Researcher: Which target are we discussing, and what are the sequences?

Modeller: The target is an EthD domain-containing protein from Pseudomonadota, possibly one domain of it.

Target sequence: MLAFCAYYEGQVKGSEAEFDAYIQEVHLPLVAKYPKLQQLRFLKGMTREGLPPKFYLTFELFFKDWDDFEVAKISAERQLAVEDALKLEAMFDGKIHHVVYEMQDIPVAE

Starting nanobody, numbered straight along the chain: QVQLQESGGGLVQAGGSLRLSCTTSGLTDDVDTASWFRQAPGEEREFVGAILWENDLTDYADSVKGRFTISRDNAKNTFYLQMNSLKTEDTAVYYCAAWAEDDDDGEGVEWYWGQGTQVTVSS

Structure prediction before any mutation:
């Protein structure tokens, strides 16, 4: 299982409500159309003990393997979503990090 | 500094063929995807096809699949759109594009666009 993750480090230039709505209602629905995508997760950073989160938000794309990830990477759906990401970048003052993880589930105690 | 320039557009009869070229400069290994888009007057820009920079895998819009082919010549810093079996609905301005992740600590995605070349398919 692979996880492709985007980490938004920084702050929204204008309204957080408008940015959050745009990413969830416009941008991520485009990403959700990626071929071979098994799961799409959105994580909103939370204040903890009075400290702001390191990342404003994160989203995670899950694929079965590298072959499925490569199919998604070349797809028309991804090209259109990457083009739409320019609008997110225009609304965001900061850095966007991308990481691909090899993922393994660790059983938890009952 | 990244620059993209299309060439090879023109007038062609339906059923004919045309090859577009996109000459590139300044593209690096950080480029993820190079692609072709097109736009007819009064219409939204349409994805045509793309090539992954790392391994030359390609994919195409359904409307052109089987008729159009993207290829790359690294020695000439050029990628191509071979258009066969052209139809009048293929008439548009064709744009080449590329995008890269900026690995200078997460600047996100950078898109580079050519200026466009006109393709006109006559009946």
């Amino acid at each position: 299982m692979l996880a492709f993750c985007a980490y938004y480090e920084g702050q929204v230039k204008g309204s957080e409500a408008e940015f959050d709505a745009y990413i969830q209602e416009v941008h991520l629905p485009l990403v959700a159309k990626y071929p071979k995508l098994q799961q799409l997760r959105f994580l909103k950073g939370m204040t903890r003990e009075g400290l702001p989160p390191k990342f404003y938000l994160t989203f995670e794309l899950f694929f079965k393997d590298w072959d499925d990830f490569e199919v998604a990477k070349i797809s028309a759906e991804r090209q259109l979503a990457v083009e739409d990401a320019l609008k997110l970048e225009a609304m965001f003052d900061g850095k966007i990090h991308h990481v691909v993880y090899e993922m393994q589930d660790i059983p938890v105690a009952e | 500094q990244v620059q993209l320039q299309e060439s090879g557009g023109g007038l062609v009869q339906a059923g004919g063929s045309l090859r577009l070229s996109c000459t590139t400069s300044g593209l690096t290994d950080d480029v993820d995807t190079a692609s072709w888009f097109r736009q007819a007057p009064g219409e939204e820009r349409e994805f045509v096809g793309a090539i992954l920079w790392e391994n030359d895998l390609t994919d195409y819009a359904d409307s052109v699949k089987g008729r159009f082919t993207i290829s790359r010549d690294n020695a000439k810093n050029t990628f191509y759109l071979q258009m066969n079996s052209l139809k009048t609905e293929d008439t548009a301005v064709y744009y080449c594009a590329a995008w890269a992740e900026d690995d200078d600590d997460g600047e996100g995605v950078e898109w580079y666009w050519g200026q466009g070349t006109q393709v006109t398919v006559s009946s």

The structures, and every gain, loss or neutral effect described here, are computational estimates, not measurements.

Researcher: Trial 1 combines p.Leu57Phe + p.Glu101Arg + p.Asp105Asn + p.Glu107Tyr, one mutation in CDR2 and three in CDR3. Does this leave binding to the target unchanged?

Modeller: No, predicted binding goes down, so the starting design remains the running best. There, the binder's Glu101 hydrogen-bonds to target His98 and Asp105 forms a salt bridge with target Lys95, while Leu57 and Glu107 make only light contact. None of the four replacements settles into a reliable modelled position. Losing two acidic partners near a lysine and a histidine may contribute, but the mutations can't be separated.

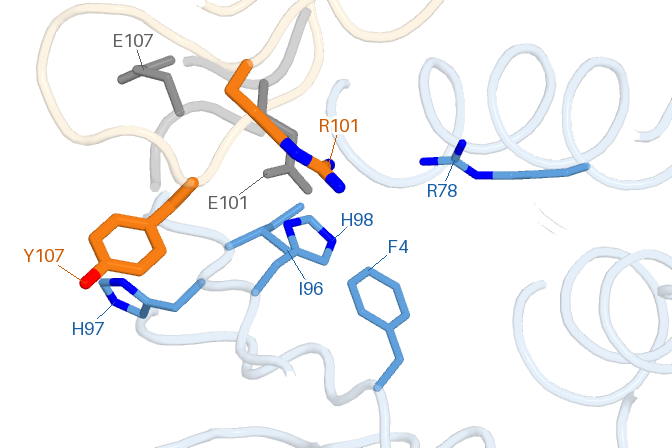
p.Glu107Tyr and p.Glu101Arg near target Phe4, Arg78, Ile96, His97 and His98, with the old side chains gray, the new ones orange and the target blue, laid onto the earlier design's pose. Throughout, dashed lines are the polar contacts of just the one model drawn; the text goes by what most predictions agree on, which may be fewer bonds.

Researcher: Trial 2 is p.Trp99Ile, in CDR3. Is this variant worse at binding the target than the running best?

Modeller: No, it is predicted to be far better, and it becomes the running best. Trp99 lies against target Arg78 and Val82 and hydrogen-bonds to Gln79. Ile99 gives up that hydrogen bond but touches all three residues. A compact aliphatic side chain plausibly suits Val82, though the contacts alone don't explain so large a gain. Elsewhere, the binder's Asp32 adds a salt bridge with target Lys73, and Leu52 and Leu57 now rest on Glu70.

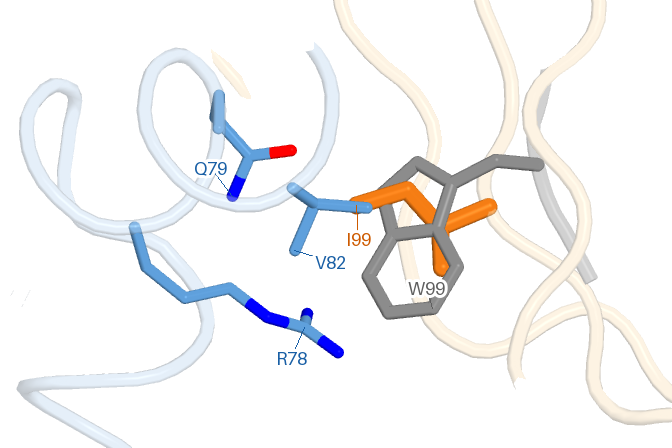
p.Trp99Ile beside target Arg78, Gln79 and Val82.

Researcher: Trial 3 is p.Asn55Ser, in CDR2. Quick sanity check: gain, loss, or wash?

Modeller: A predicted loss; the running best stays as it is. Asn55 hydrogen-bonds to target Glu70, whereas Ser55 only grazes it. Serine is polar too, but shorter, so it probably reaches Glu70 less well. The binder's Ile99 also loses its contact with target Arg78.

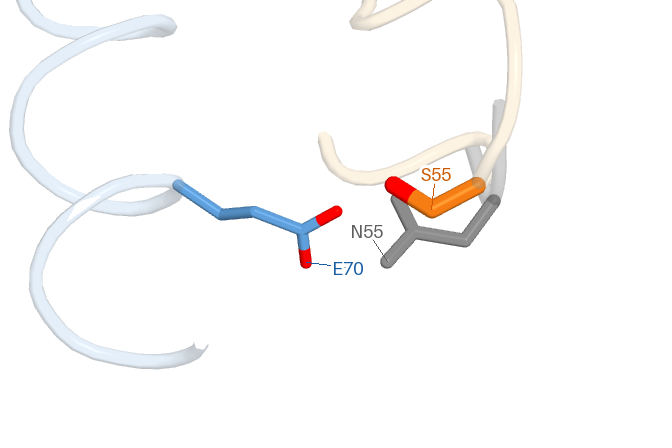
p.Asn55Ser beside target Glu70.

Researcher: Trial 4 is p.Leu52Phe, also in CDR2. Where does it land relative to the running best?

Modeller: Far below it, by prediction, so it isn't carried forward. Leu52 lies across target Glu70, Lys73 and Ile74 on one helix. Phe52 has no dependable modelled placement there. The larger, rigid aromatic ring may be hard to accommodate, but without a trustworthy pose that remains a guess.

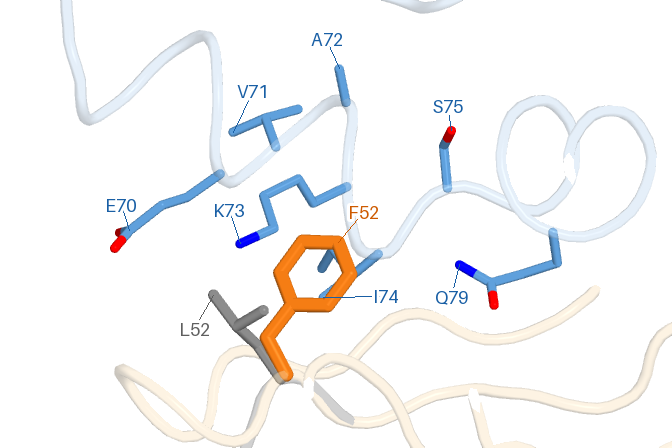
p.Leu52Phe, laid onto the earlier design's pose, around target Glu70, Lys73, Ile74 and neighbouring residues.

Researcher: Trial 5 is p.Asp59Tyr, at another CDR2 position. Is it a gain-of-affinity substitution?

Modeller: No, it is predicted to reduce affinity by a large margin, and the running best stands. Asp59 sits against target Ile74. Tyr59 can't be placed with confidence, so no replacement contact can be claimed. Tyrosine is much bulkier than aspartate, and crowding is one possible reason.

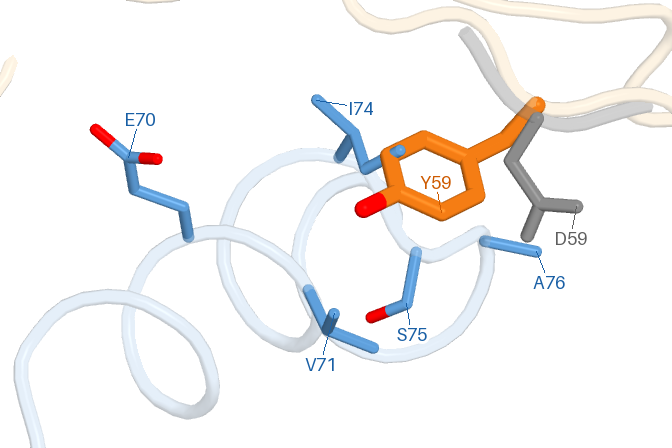
p.Asp59Tyr, laid onto the earlier design's pose, near target Glu70, Val71, Ile74, Ser75 and Ala76.

Researcher: Trial 6 joins p.Asp32Phe in CDR1, p.Leu52Tyr + p.Leu57Ser in CDR2, and p.Gly106Phe in CDR3. Suppose I state that this set would impair recognition of the target. True?

Modeller: True, recognition is predicted to be strongly impaired; the running best is kept. Asp32 forms salt bridges with target Lys73 and Arg78, Leu52 covers Glu70, Lys73 and Ile74, and Leu57 touches Glu70 and Ile74. Gly106 only brushes His98. The model is unsure where any of the new side chains goes. Removing Asp32's negative charge opposite two positive residues is a likely cost, but its share is unknown.

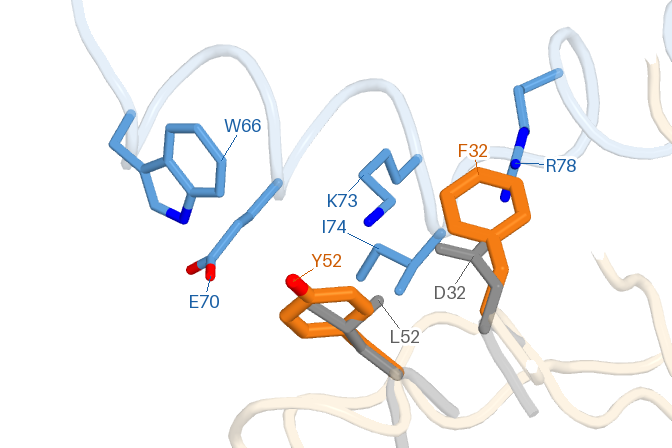
p.Leu52Tyr and p.Asp32Phe, laid onto the earlier design's pose, near target Trp66, Glu70, Lys73, Ile74 and Arg78.

Researcher: Trial 7 returns to CDR2 with p.Leu52Arg alone. Does it leave binding unchanged?

Modeller: No, predicted binding goes down, and the running best doesn't change. Unlike Phe52, Arg52 has a readable pose: it forms a salt bridge with target Glu70 and still lies against Lys73 and Ile74. However, its positive charge sits close to that of Lys73. That repulsion may offset the new attraction.

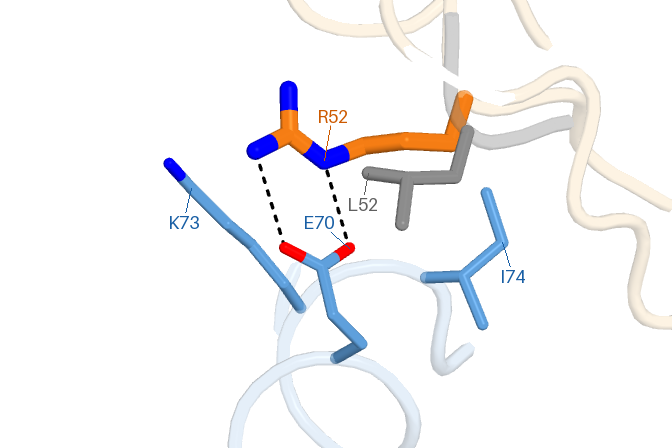
p.Leu52Arg beside target Glu70, Lys73 and Ile74.

Researcher: Trial 8 combines p.Asp32Leu in CDR1, p.Leu57Arg in CDR2, and p.Glu107Arg + p.Val109Met in CDR3. Is this variant worse than the running best?

Modeller: Yes, it is predicted to be far worse and is set aside. Arg57 gains salt bridges with target Asp67 and Glu70, and Met109 touches Val82 as well as His98. Against that, Leu32 loses Asp32's salt bridges with Lys73 and Arg78 and finds no lasting contact. Arg107 merely skims Ile96, where Glu107 rested on His97. The lost charge pairing at position 32 may outweigh the gains, although the set doesn't isolate it.

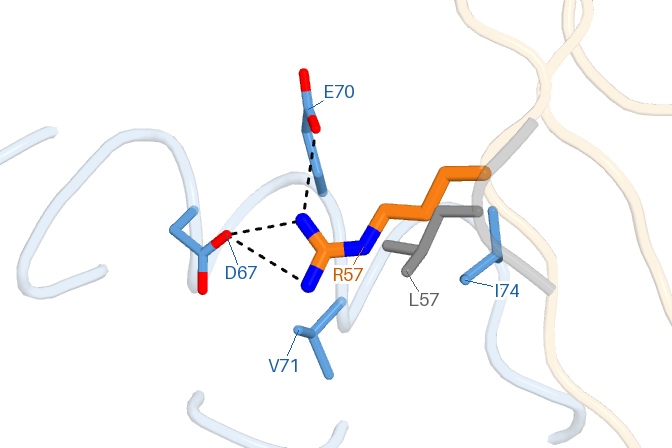
p.Leu57Arg beside target Asp67, Glu70, Val71 and Ile74.

Researcher: Trial 9 is p.Asp32Ser + p.Ser35Tyr in CDR1, p.Leu52Ile in CDR2 and p.Gly108Arg in CDR3. Gain, loss, or wash?

Modeller: A large predicted loss, leaving the running best in place. Ser32 lacks the charge that lets Asp32 pair with target Lys73 and Arg78. Ser35 has only slight contact with Gln79, Leu52 covers Glu70, Lys73 and Ile74, and Gly108 makes a backbone-to-backbone hydrogen bond with Ile96. All four replacements are poorly resolved, so the damage can't be assigned to one of them.

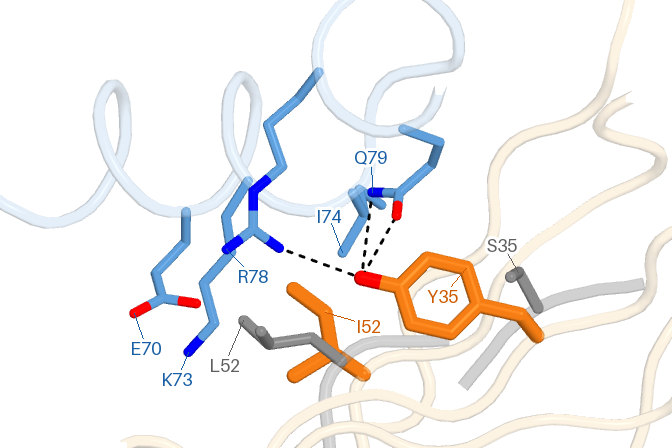
p.Leu52Ile and p.Ser35Tyr near target Glu70, Lys73, Ile74, Arg78 and Gln79.

Researcher: Trial 10 keeps a negative charge in CDR1 with p.Asp32Glu, alongside p.Thr33Arg, p.Leu57Lys in CDR2 and p.Gly108His in CDR3. Where does it land?

Modeller: Far below the running best, by prediction, so nothing carries over. Asp32, Leu57 and Gly108 have the contacts already described, and Thr33 lightly touches target Lys73, Ile74, Arg78 and Gln79. None of the new side chains has a reliable position. Arg33 would bring positive charge near Lys73 and Arg78, a plausible problem. Whether Glu32 alone could replace Asp32 remains open.

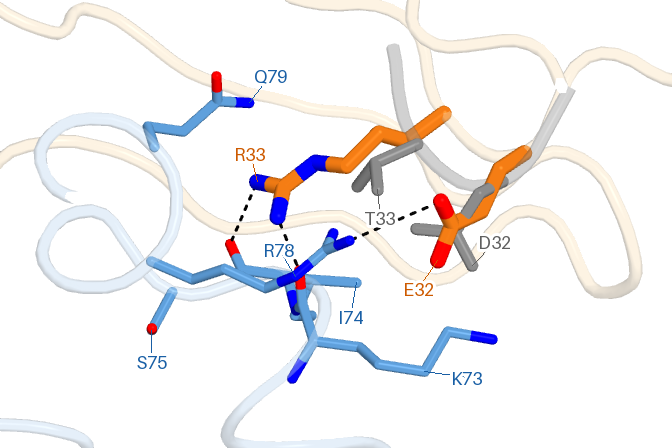
p.Thr33Arg and p.Asp32Glu near target Lys73, Ile74, Ser75, Arg78 and Gln79.

Researcher: Trial 11 is p.Ser35Gly in CDR1, p.Ala50Ser + p.Leu57Lys in CDR2, and p.Gly108Gln in CDR3. Is the combination a gain-of-affinity change?

Modeller: No, it is predicted to reduce affinity severely, and the running best holds. Ala50 and Leu57 both touch target Ile74, with Leu57 also on Glu70, while Gly108 has its backbone hydrogen bond with Ile96. The replacements lack dependable poses. Swapping nonpolar Ala50 and Leu57 for polar side chains may weaken the contact with Ile74, but the contributions are inseparable.

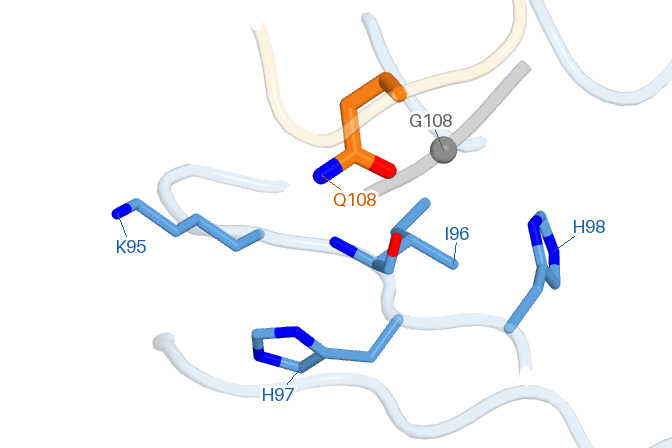
p.Gly108Gln, laid onto the earlier design's pose, near target Lys95, Ile96, His97 and His98.

Researcher: Trial 12 is p.Leu52Asp in CDR2 with p.Gly106Pro + p.Glu107Leu + p.Val109Leu in CDR3. Would this impair recognition of the target?

Modeller: Not according to the prediction: recognition improves, and all four mutations enter the running best. Asp52 forms a salt bridge with target Lys73, though it also sits near the like-charged Glu70. Leu107 rests on His98 instead of His97, and Leu109 meets Val82 instead of His98. Pro106 makes no steady contact. The new salt bridge and nonpolar contact with Val82 could both help, but no single mutation earns the credit.

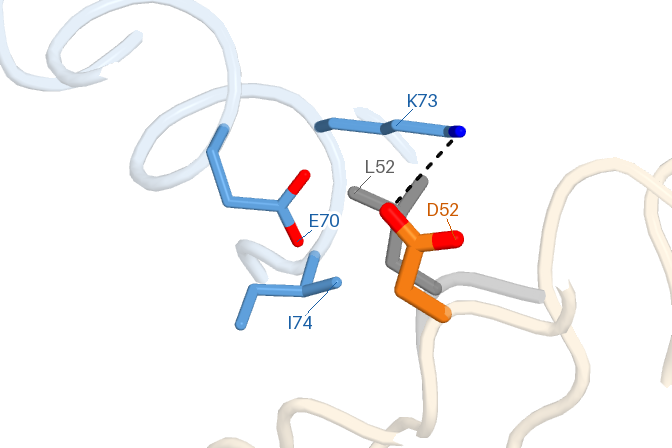
p.Leu52Asp beside target Glu70, Lys73 and Ile74.

Researcher: Trial 13 builds on that with p.Ile51Thr + p.Thr58Asn in CDR2 and p.Asp105Leu + p.Leu109Tyr in CDR3. Does binding stay unchanged?

Modeller: No, predicted binding drops sharply, so the Trial 12 design remains the running best. Ile51 and Thr58 only brush target Ile74, and Asp105 only brushes Ile96 and His98. Leu109 has the fuller contact, with Val82. No replacement is confidently placed. Tyr109 may be too bulky near Val82, but the set doesn't test that separately.

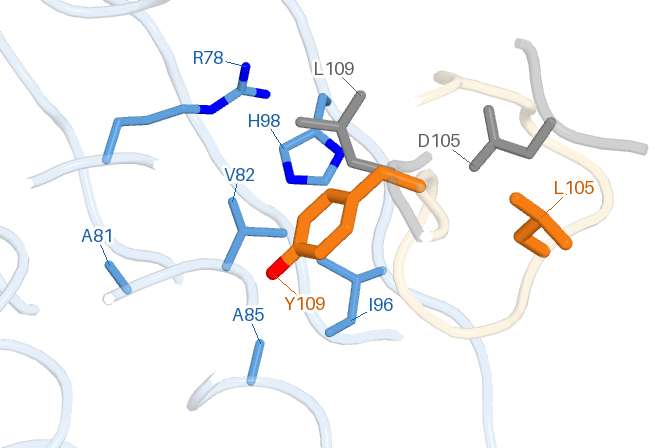
p.Leu109Tyr and p.Asp105Leu near target Arg78, Ala81, Val82, Ala85, Ile96 and His98.

Researcher: Trial 14 is p.Asp105Arg alone, in CDR3. Is it worse than the running best?

Modeller: Yes, it is predicted to be worse, and it isn't kept. Arg105 does gain a salt bridge with target Glu89, and Pro106 gains a backbone-to-backbone hydrogen bond with Ile96. Meanwhile, Leu107 loses His98, Leu109 loses Val82 and the framework residue Phe37 loses Gln79. Those lost contacts may cost more than the new charge pair brings.

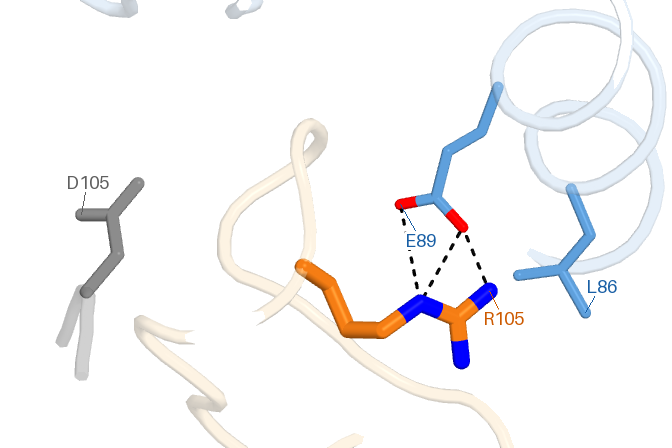
p.Asp105Arg near target Leu86 and Glu89, with the old binder laid onto the new pose.

Researcher: Trial 15 is p.Thr33Val, in CDR1. Gain, loss, or wash?

Modeller: A predicted loss; the running best is unchanged. Thr33 touches target Lys73 and hydrogen-bonds to Gln79. Val33 touches both residues but can't make that side-chain hydrogen bond, which probably explains the drop. A new contact between the binder's Trp111 and target Val82 doesn't compensate.

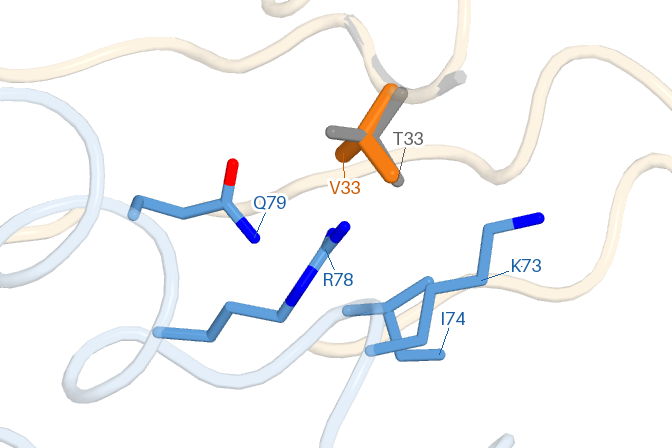
p.Thr33Val beside target Lys73, Ile74, Arg78 and Gln79.

Researcher: Trial 16 combines p.Thr33Tyr in CDR1, p.Thr58Asp in CDR2 and p.Ile99Leu + p.Leu109Ile in CDR3. Where does it land?

Modeller: Far below the running best, by prediction, so it is rejected. Thr33 has its hydrogen bond to target Gln79, Ile99 touches Gln79 and Val82, and Leu109 also meets Val82. Thr58 only brushes Ile74. None of the substitutes has a trustworthy position. The leucine and isoleucine swaps preserve nonpolar character, so polarity alone can't explain the result.

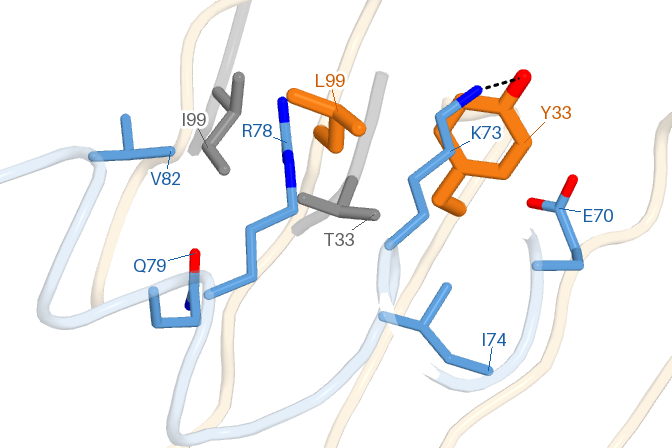
p.Thr33Tyr and p.Ile99Leu near target Glu70, Lys73, Ile74, Arg78, Gln79 and Val82.

Researcher: Which design is the overall best?

Modeller: The Trial 12 design, which carries p.Leu52Asp + p.Trp99Ile + p.Gly106Pro + p.Glu107Leu + p.Val109Leu. It is predicted to bind far better than the start, with moderate confidence in its modelled interface.

Final nanobody sequence: QVQLQESGGGLVQAGGSLRLSCTTSGLTDDVDTASWFRQAPGEEREFVGAIDWENDLTDYADSVKGRFTISRDNAKNTFYLQMNSLKTEDTAVYYCAAIAEDDDDPLGLEWYWGQGTQVTVSS

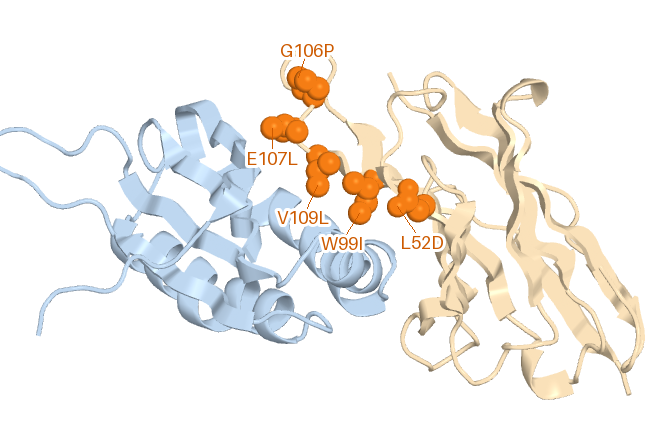
The whole final complex, with the target pale blue, the binder pale orange and the side chains that differ from the start shown as orange spheres.

Researcher: What does this target want from a binder?

Modeller: The predictions favor a binder that matches the mixed surface of the target's helix from Glu70 to Glu89. In CDR1, keep Asp32 facing Arg78: every set replacing it fares far worse, though always with other mutations. Keep Thr33 for its hydrogen bond to Gln79; valine alone is worse.

In CDR2, Asn55 suits Glu70 better than serine, and Asp59 should not become tyrosine. Position 52 is subtler: phenylalanine and arginine each lose on their own, while aspartate appears in a winning set and pairs with Lys73. Leucine remains the safer choice at 57, since every set changing it fares worse.

In CDR3, Ile99 is the clearest improvement, replacing a large aromatic with a compact nonpolar side chain near Gln79 and Val82. Leu107 and Leu109 offer nonpolar contact to His98 and Val82, but their benefit is known only as part of a set. Keep Gly108, whose replacements all occur in losing sets, and avoid arginine at 105: even a new salt bridge isn't enough if neighbouring contacts are lost.